Side-chain swaps in an antibody Fv against a Streptomyces recombinase

The target was a resolvase/invertase-type recombinase catalytic domain-containing protein from Streptomyces.

Target sequence (residues cited without a prefix): MTTYGYARTDSAQVDDQAATLYAAGCEVVFSDFRISADDPGPGWRELVDAVGPGDTVRVVDWSRLTRSAEAARFIRSSLEDLGAHVEVLE

Starting Fv (heavy chain H: and light chain L:, each numbered sequentially): VH: QVQLVQSGAEVKKPGASVKVSCKASGYNITDHALHWVRQAPGQGLEWMGRIMTQVGFAKYAPRLQDRVTMTRDTSTSTVYMELSSLRSEDTAVYYCARGGDWIKSGLAVWGQGTTVTVSS VL: DVVMTQSPLSLPVTLGQPASISCKSSQSLLGSKGNNLLNWFQQRPGQSPRRLIYKASNRDSGVPDRFSGSGSGTDFTLKISRVEAEDVGVYYCMQAYQAPLTFGQGTRLEIK

Predicted structure:
């Protein structure tokens, strides 16, 4: 059982998501630094590859992760379909 | 054009360690996880673990977790697998393989294999 | 761990005839968006494994169309419509649903 963090940003200025997730107890944080509606990025790809049943995935909040409520729901649903517990720190 | 090239064959005594390298070319190694799979003579395939090369986090098969270590050096595009406290049953061909597409790894690209022989 | 069971373990086939290999998992391999996280590999004598099929039914680039994969959930099949001499080797299924990744025992295909 592993607790992962996932961070995503549109700009190079934000590393505070990863720091917050590590402080909250995530063992490893995957990050994407890319703007693309249809490209999940290497951080997401490694996260999805790593996640399994009983794992936990934490995000700071969904609005930082994506501009789209549909995309946020897709990300959460995809992780939950792999058996992860998805948690928002706020 | 994606290639994984492994280090050469090794002969070791019981109780020693072995470190096998896997050099990637044709892609940025931080874009895909790298897996290690071994095959004892005449036997099937055994997954040993994988390293998430973006951050250097590795997850190991429970059967091997206290003897195996995987690391990467992004500056040389190389991943390493080290197996300690070697036994004769560790005699095998060791393969590295690249993680798959964006939906769970499929081991699409394989190295040529490295034969490790453990004998007294 | 997810247990993968192949049958048969030894498969002698006459050239030009079809071959079929079964793979069963101890739990469903159905992942996100309905994909079955099952792969098939071929290992020719003296070579590294080569992926043939990913996500149960998708052929990799360069794999001849005589190879096809099917199945869902816990039951999967690899078929070769007409076996050729170059198809000699061992075939493995592998689940990619969860760690540890696990392989079937292998099916040795031989020309009789």
């Amino acid at each position: 059982m592993t607790t992962y963090g996932y961070a995503r940003t549109d700009s190079a200025q934000v590393d505070d998501q990863a720091a917050t997730l590590y402080a909250a107890g995530c063992e490893v944080v995957f990050s994407d630094f890319r703007i693309s509606a249809d490209d999940p990025g290497p951080g997401w790809r490694e996260l999805v590859d790593a996640v399994g049943p009983g794992d936990t995935v934490r995000v700071v909040d969904w609005s930082r992760l994506t501009r789209s409520a549909e995309a946020a729901r897709f990300i959460r649903s995809s992780l939950e379909d792999l058996g992860a517990h998805v948690e928002v720190l706020e | 054009q994606v290639q994984l090239v492994q280090s050469g064959a090794e002969v070791k005594k019981p109780g020693a360690s072995v470190k096998v390298s896997c050099k990637a070319s044709g892609y940025n190694i931080t874009d895909h996880a790298l897996h290690w799979v071994r095959q004892a003579p005449g036997q099937g395939l055994e997954w040993m673990g994988r390293i998430m090369t973006q951050v250097g986090f590795a997850k190991y098969a429970p059967r091997l977790q206290d003897r195996v270590t995987m690391t990467r050096d992004t500056s040389t595009s190389t991943v390493y697998m080290e197996l300690s406290s070697l036994r004769s049953e560790d005699t095998a061909v060791y393969y590295c393989a690249r993680g798959g597409d964006w939906i769970k790894s499929g081991l699409a690209v394989w190295g040529q294999g490295t034969t490790v022989t453990v004998s007294s | 761990d997810v247990v993968m069971t192949q049958s048969p373990l030894s498969l002698p086939v006459t050239l030009g005839q079809p071959a079929s290999i079964s793979c069963k998992s101890s739990q469903s391999l159905l992942g996100s968006k309905g994909n079955n996280l099952l792969n098939w590999f071929q290992q020719r004598p003296g070579q590294s494994p080569r992926r043939l099929i990913y996500k149960a039914s998708n052929r990799d680039s360069g794999v001849p169309d005589r190879f096809s994969g099917s199945g869902s959930g816990t039951d999967f099949t690899l078929k070769i419509s007409r076996v050729e001499a170059e198809d000699v080797g061992v075939y493995y299924c592998m689940q990619a649903y969860q760690a540890p990744l696990t392989f079937g025992q292998g099916t040795r295909l031989e020309i009789k």

All structures and binding effects described here were computed, and confirming them would take experiments.

Step 1, H:F57I, gave a predicted loss. The phenylalanine in CDR-H2 had rested against Y4 and V28, whereas the variant could not be placed reliably on the target. The smaller isoleucine may have covered that hydrophobic patch too poorly in this background.

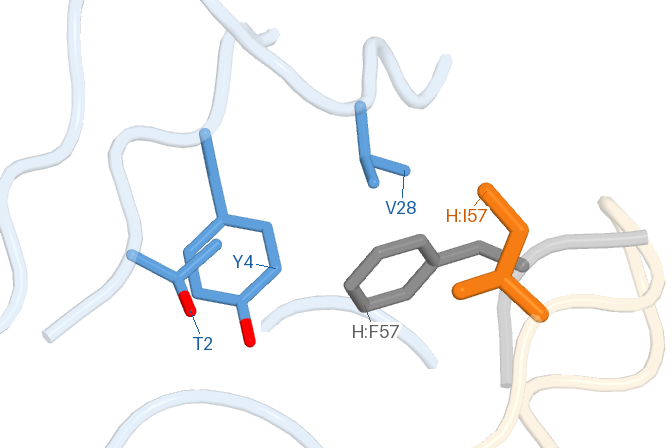
H:F57I near T2, Y4 and V28, with the old side chain gray, the new one orange and target residues blue. These views use one predicted model apiece and draw its polar contacts as dashes; the text follows the consensus of the predictions, so the two can differ.

In step 2, H:M52L, H:V55N and L:K33G together were predicted to impair binding. H:M52 had lain against F30, E46, D49 and A50, H:V55 against V28, and L:K33 against F74. No dependable complex emerged, possibly because nonpolar packing was reduced, and the starting Fv remained the working design.

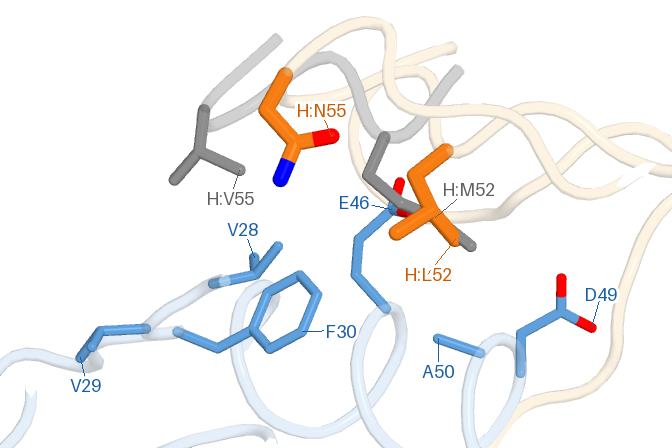
H:M52L and H:V55N beside V28, F30, E46, D49 and A50.

Step 3 paired H:H32Y with H:A33S in CDR-H1, for a predicted gain. The old residues had only grazed the target. Now the tyrosine leaned on R45, while the serine hydrogen-bonded to E46 through its backbone and to D49 through its hydroxyl, a suitable donor for an acidic surface. Elsewhere, H:F57 reached E27, H:K59 bonded to T2 and L:S32 to D81, although H:M52 left D49. Both swaps entered the working design.

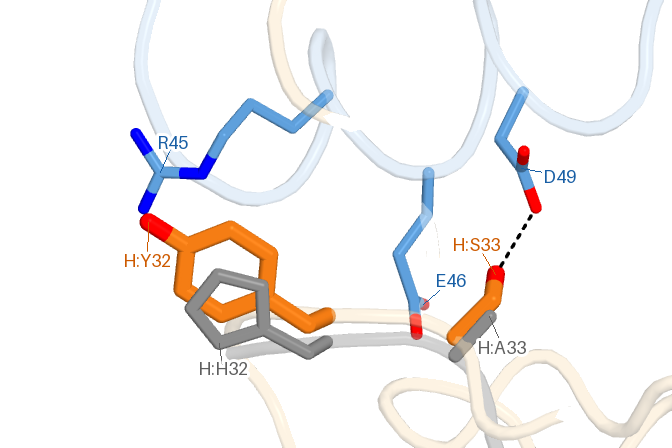
H:H32Y and H:A33S with R45, E46 and D49.

A large predicted loss followed H:M52V and L:Y97F in step 4. The methionine had contacted F30, E46 and A50, and the tyrosine P53, but the variant found no convincing position. Valine may have been too short to replace methionine, though removal of the tyrosine hydroxyl could also have contributed.

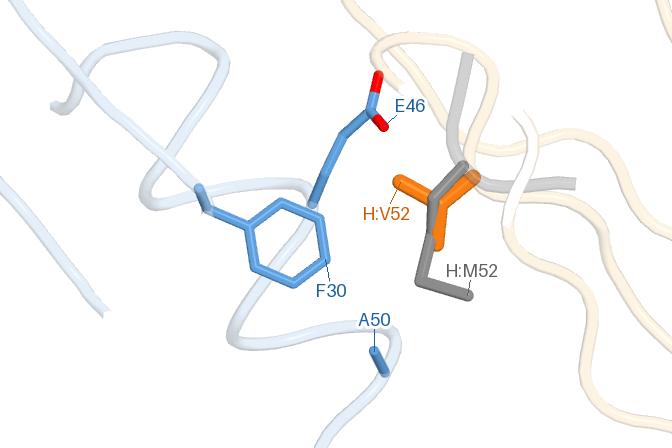
H:M52V facing F30, E46 and A50.

Step 5, L:K33N, left predicted binding essentially unchanged and was not kept. The CDR-L1 lysine had touched and hydrogen-bonded to both S77 and D81. Asparagine gave up S77 but added a side-chain bond to D81, perhaps an even trade, while H:F57 lost touch with E27.

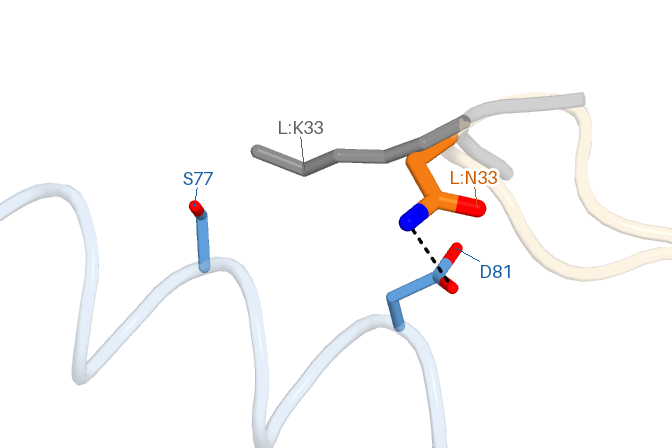
L:K33N beside S77 and D81.

With H:M52F, H:F57I and H:I103P, the Fv of step 6 was much more likely to bind, by the model, and became the working design. H:F52 met F30, E46 and A50 as methionine had, and its rigid ring plausibly filled that site better. H:I57 kept V28 but not E27, H:K59 lost its bond to T2, and position H:103 in CDR-H3 made no lasting contact before or after. No swap could be credited separately, but H:F57I, unfavorable alone, was accommodated in this setting.

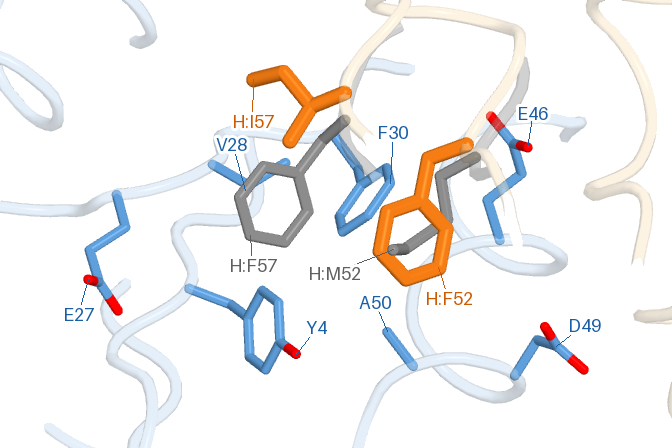
H:M52F and H:F57I with E27, V28, F30, E46 and A50.

Step 7 combined H:F52L and L:L37D and was predicted to impair binding. The Fv sat differently, with the leucine against V48, F74 and S78 instead of the ring's site at F30, E46 and A50. Position L:37 had no persistent contact in either form, so any effect of its new charge was probably indirect.

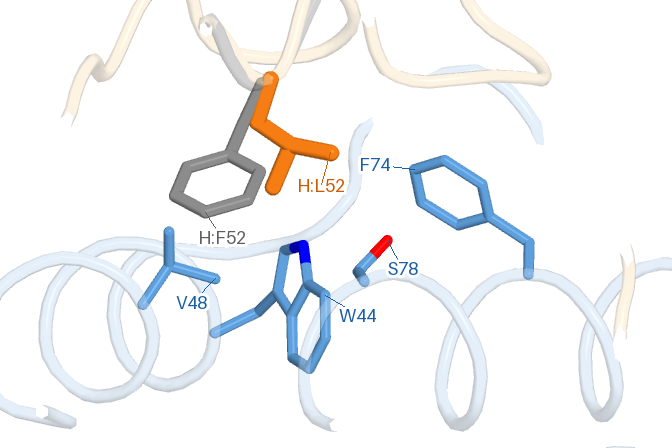
H:F52L near V48, F74 and S78, with the old binder laid onto the new pose.

H:D31F, H:F52V and H:P103L produced a large predicted loss in step 8. H:D31 had touched P42 and bonded to R45 through its backbone, H:F52 had covered the F30 patch, and H:P103 had lacked a regular partner. The variant's placement was uncertain, as in step 4, again suggesting that valine was too small at H:52.

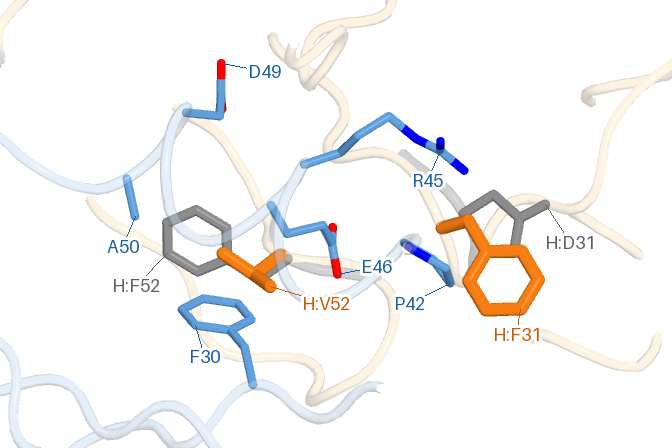
H:F52V and H:D31F near F30, P42, R45 and E46, with the variant laid onto the earlier pose.

In step 9, H:D31E, H:Y32Q and H:Q54Y were predicted to impair binding severely. The original residues had engaged P42 and R45 from CDR-H1, and E46 and the S31 backbone from H:Q54. No credible arrangement replaced these contacts. Tyrosine may have been unable to reproduce the glutamine's bond to S31, or R45 may have needed the ring at H:32.

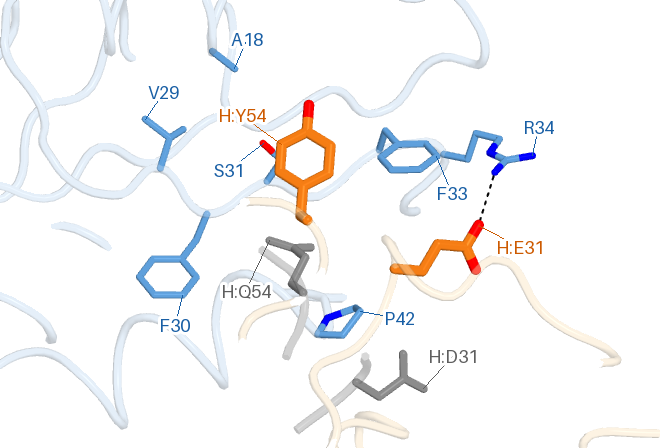
H:Q54Y and H:D31E with F30, S31, F33 and P42.

Step 10 introduced H:S33R, H:G100R and L:S32G, making the Fv far less likely to bind, by the model. The serines had bonded to E46 and D81, respectively, and H:G100 had brushed R45. The variant had no well-defined binding position, possibly because bulky, positive arginines fitted poorly so near R45.

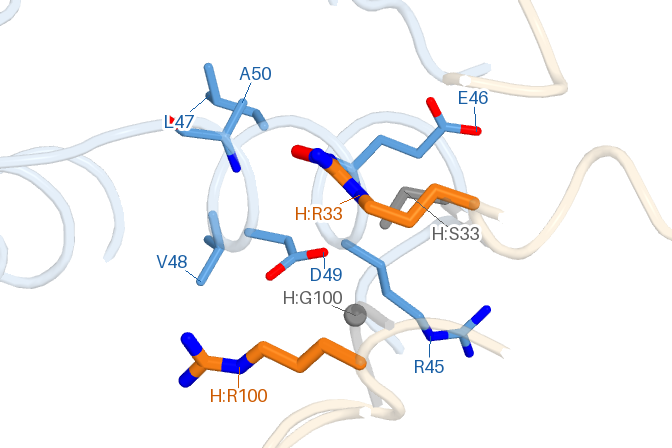
H:S33R and H:G100R along the target from R45 to A50.

The result of step 11, H:T30K with H:I57Y, was a predicted loss. Position H:30 stayed at the fringe of P42 and E46, while the tyrosine retained V28 and added packing and a hydrogen bond with E27. These richer contacts did not explain the decline.

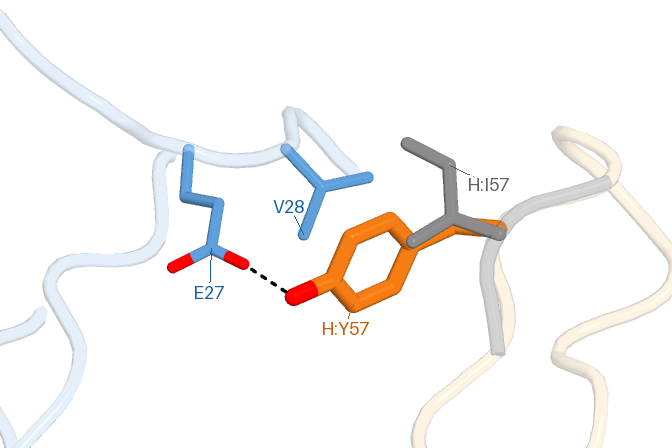
H:I57Y beside E27 and V28.

Step 12, H:F52V with L:S32K, brought a large predicted loss. The ring had occupied the F30 patch and the serine had held D81, but no reliable complex was obtained without them. Every variant carrying H:V52 had now fared much worse, which implicated the valine, although it was never tested alone.

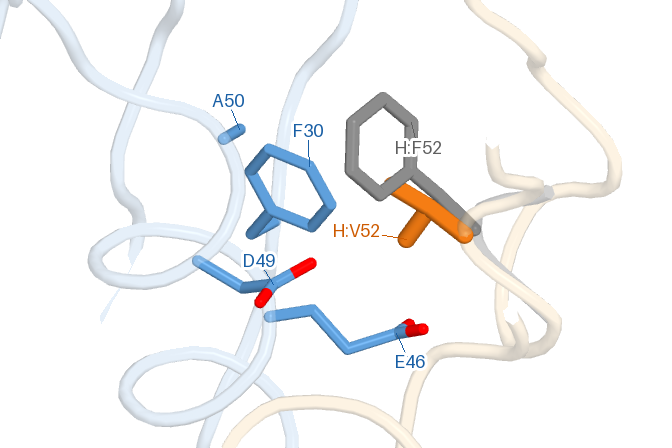
H:F52V near F30, E46 and A50, with the variant laid onto the earlier pose.

In step 13, L:A96N was predicted to improve binding and joined the working design. Neither residue at this CDR-L3 position made sustained contact with the target, but H:F52 gained packing against V28. The benefit was presumably indirect, perhaps through an adjustment of neighboring loops.

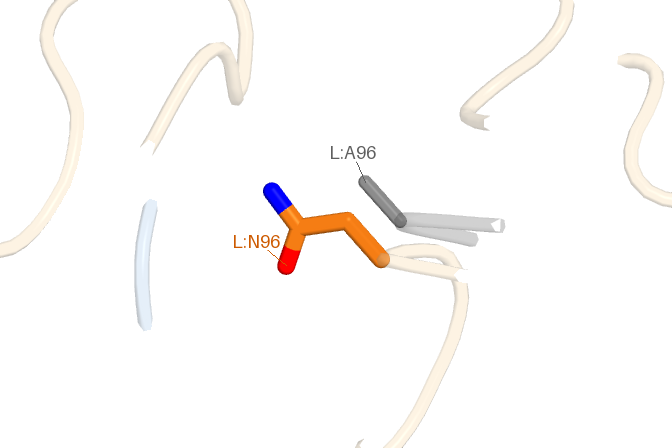
L:A96N, with no target residue close enough to be drawn.

Step 14, H:T53Y, caused a large predicted loss. Its backbone bond to E46 survived, but H:D31 lost its bond to R45, H:S33 exchanged its side-chain bond to E46 for one to D49, and H:F52 traded V28 for E46. The larger side chain seemed to unsettle the residues around it.

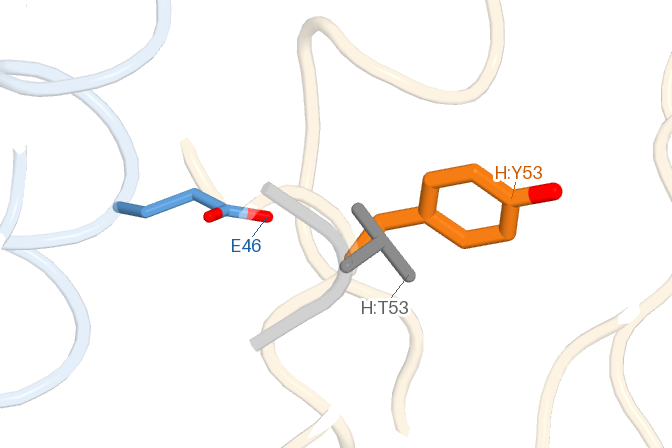
H:T53Y next to E46.

After H:G100K and L:K33R in step 15, the Fv was less likely to bind, by the model. Where glycine had skimmed R45, lysine packed and hydrogen-bonded with V48 and D49, and the arginine added S77 to the existing D81 contact. However, H:S33 shifted its bond from E46 to D49, H:R50 moved from the backbone of D49 to that of A50, and H:F52 left V28. These rearrangements may have outweighed the additions.

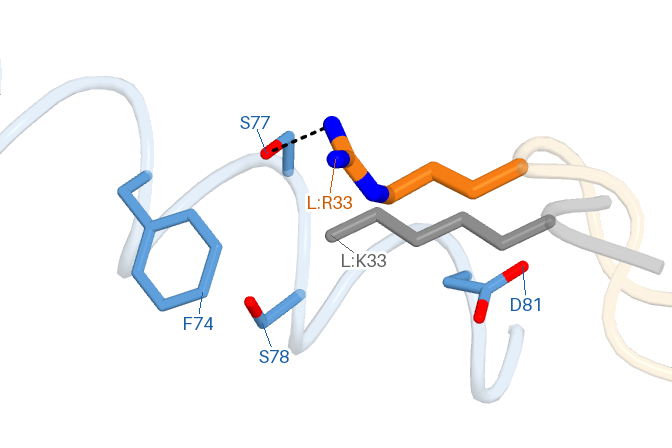
L:K33R with F74, S77, S78 and D81.

Step 16, H:I57N with L:S32D, was predicted to impair binding. Asparagine still touched V28, and H:K59 gained a bond to T2, but the serine's side-chain bond to D81 gave way to one between backbones. A polar amide against valine and a negative charge beside D81 were both plausible costs.

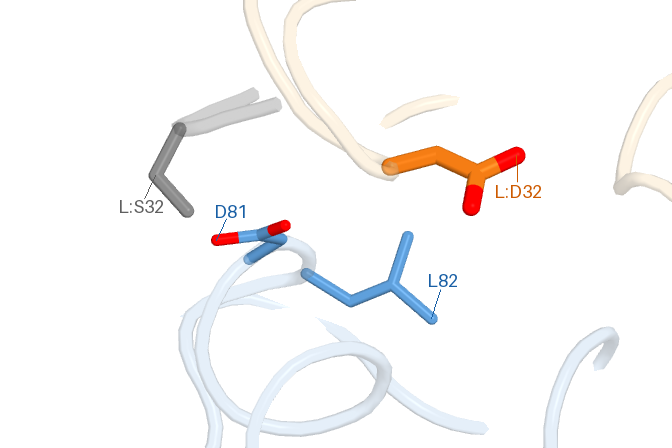
L:S32D near D81 and L82, with the old binder laid onto the new pose.

H:D31F and H:W102I yielded a predicted loss in step 17. Phenylalanine preserved the aspartate's contacts with P42 and R45, and neither residue at H:102 engaged the target consistently. H:P103 gained D49, but H:K104 lost L82 and H:R50 lost its bond to the D49 backbone, suggesting that the tryptophan might have helped position CDR-H3.

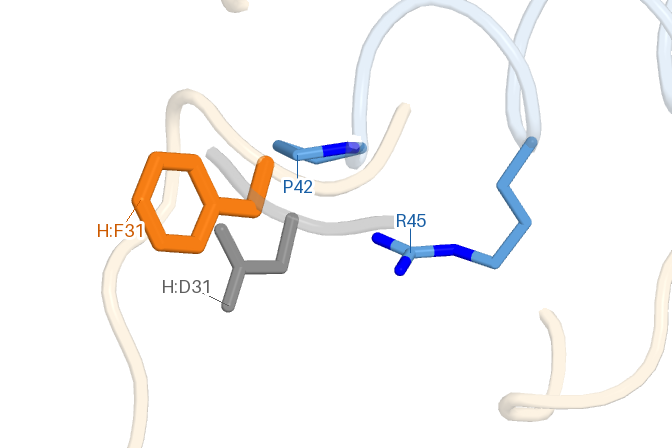
H:D31F beside P42 and R45.

Step 18 combined H:D31G, H:V55Y and H:G99N, with a large predicted loss. H:D31 had engaged P42 and R45, H:V55 had lightly touched Y22, V28 and V29, and H:G99 had had no stable contact. The variant could not be positioned with confidence, leaving crowding or altered loop flexibility as conjectures.

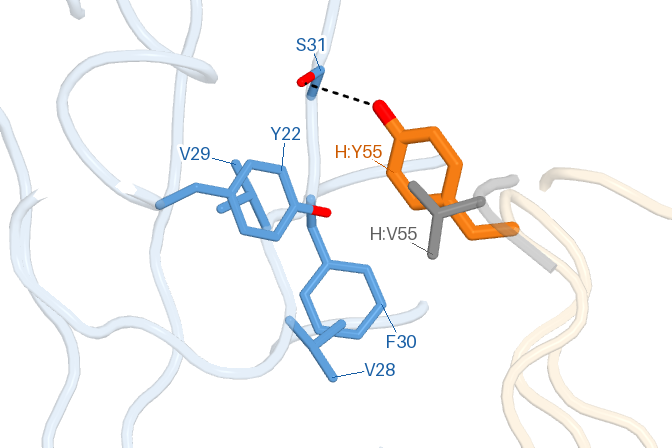
H:V55Y near Y22, V28 and V29.

The best design was that of step 13, which carried H:H32Y, H:A33S, H:M52F, H:F57I, H:I103P and L:A96N. It showed a large predicted gain over the start and a confidently modelled interface.

Final sequence: VH: QVQLVQSGAEVKKPGASVKVSCKASGYNITDYSLHWVRQAPGQGLEWMGRIFTQVGIAKYAPRLQDRVTMTRDTSTSTVYMELSSLRSEDTAVYYCARGGDWPKSGLAVWGQGTTVTVSS VL: DVVMTQSPLSLPVTLGQPASISCKSSQSLLGSKGNNLLNWFQQRPGQSPRRLIYKASNRDSGVPDRFSGSGSGTDFTLKISRVEAEDVGVYYCMQNYQAPLTFGQGTRLEIK

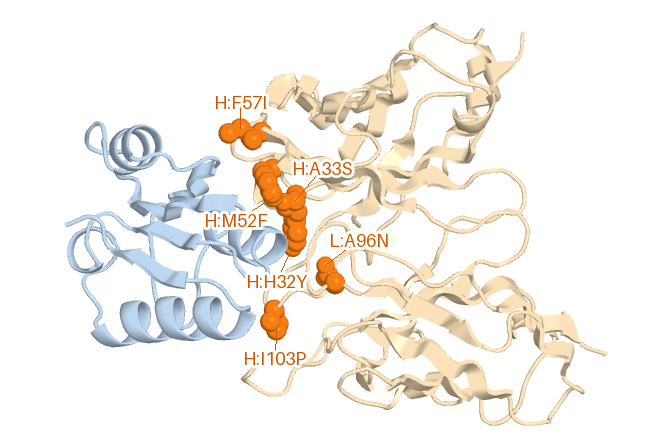
The final complex, with the target pale blue, the binder pale orange and side chains that differ from the start as orange spheres.

Overall, the predictions favored hydrophobic cover for V28, F30 and A50, supplied by an aromatic H:F52 with H:I57 alongside, and polar partners for the acidic helix residues E46 and D49. E46 was held by the small H:S33 and the backbones of H:T53 and H:Q54, and D49 by H:H35 and a salt bridge from H:R50. Around this center, H:D31 and H:Y32 covered P42 and R45, the H:Q54 amide bonded to the S31 backbone, and H:K59 paired with E27. The long H:K104 lay across V48 and L82 while bonding to the target backbone, L:Y97 met P53, and L:S32 and L:K33 engaged D81.

The predictions disfavored a bulky ring at H:53. On the less direct evidence of combined swaps, they also argued against valine or leucine at H:52, long basic residues at H:33 or H:100, and replacing the serine at L:32. Preserving the central arrangement generally appeared to matter more than adding contacts around it.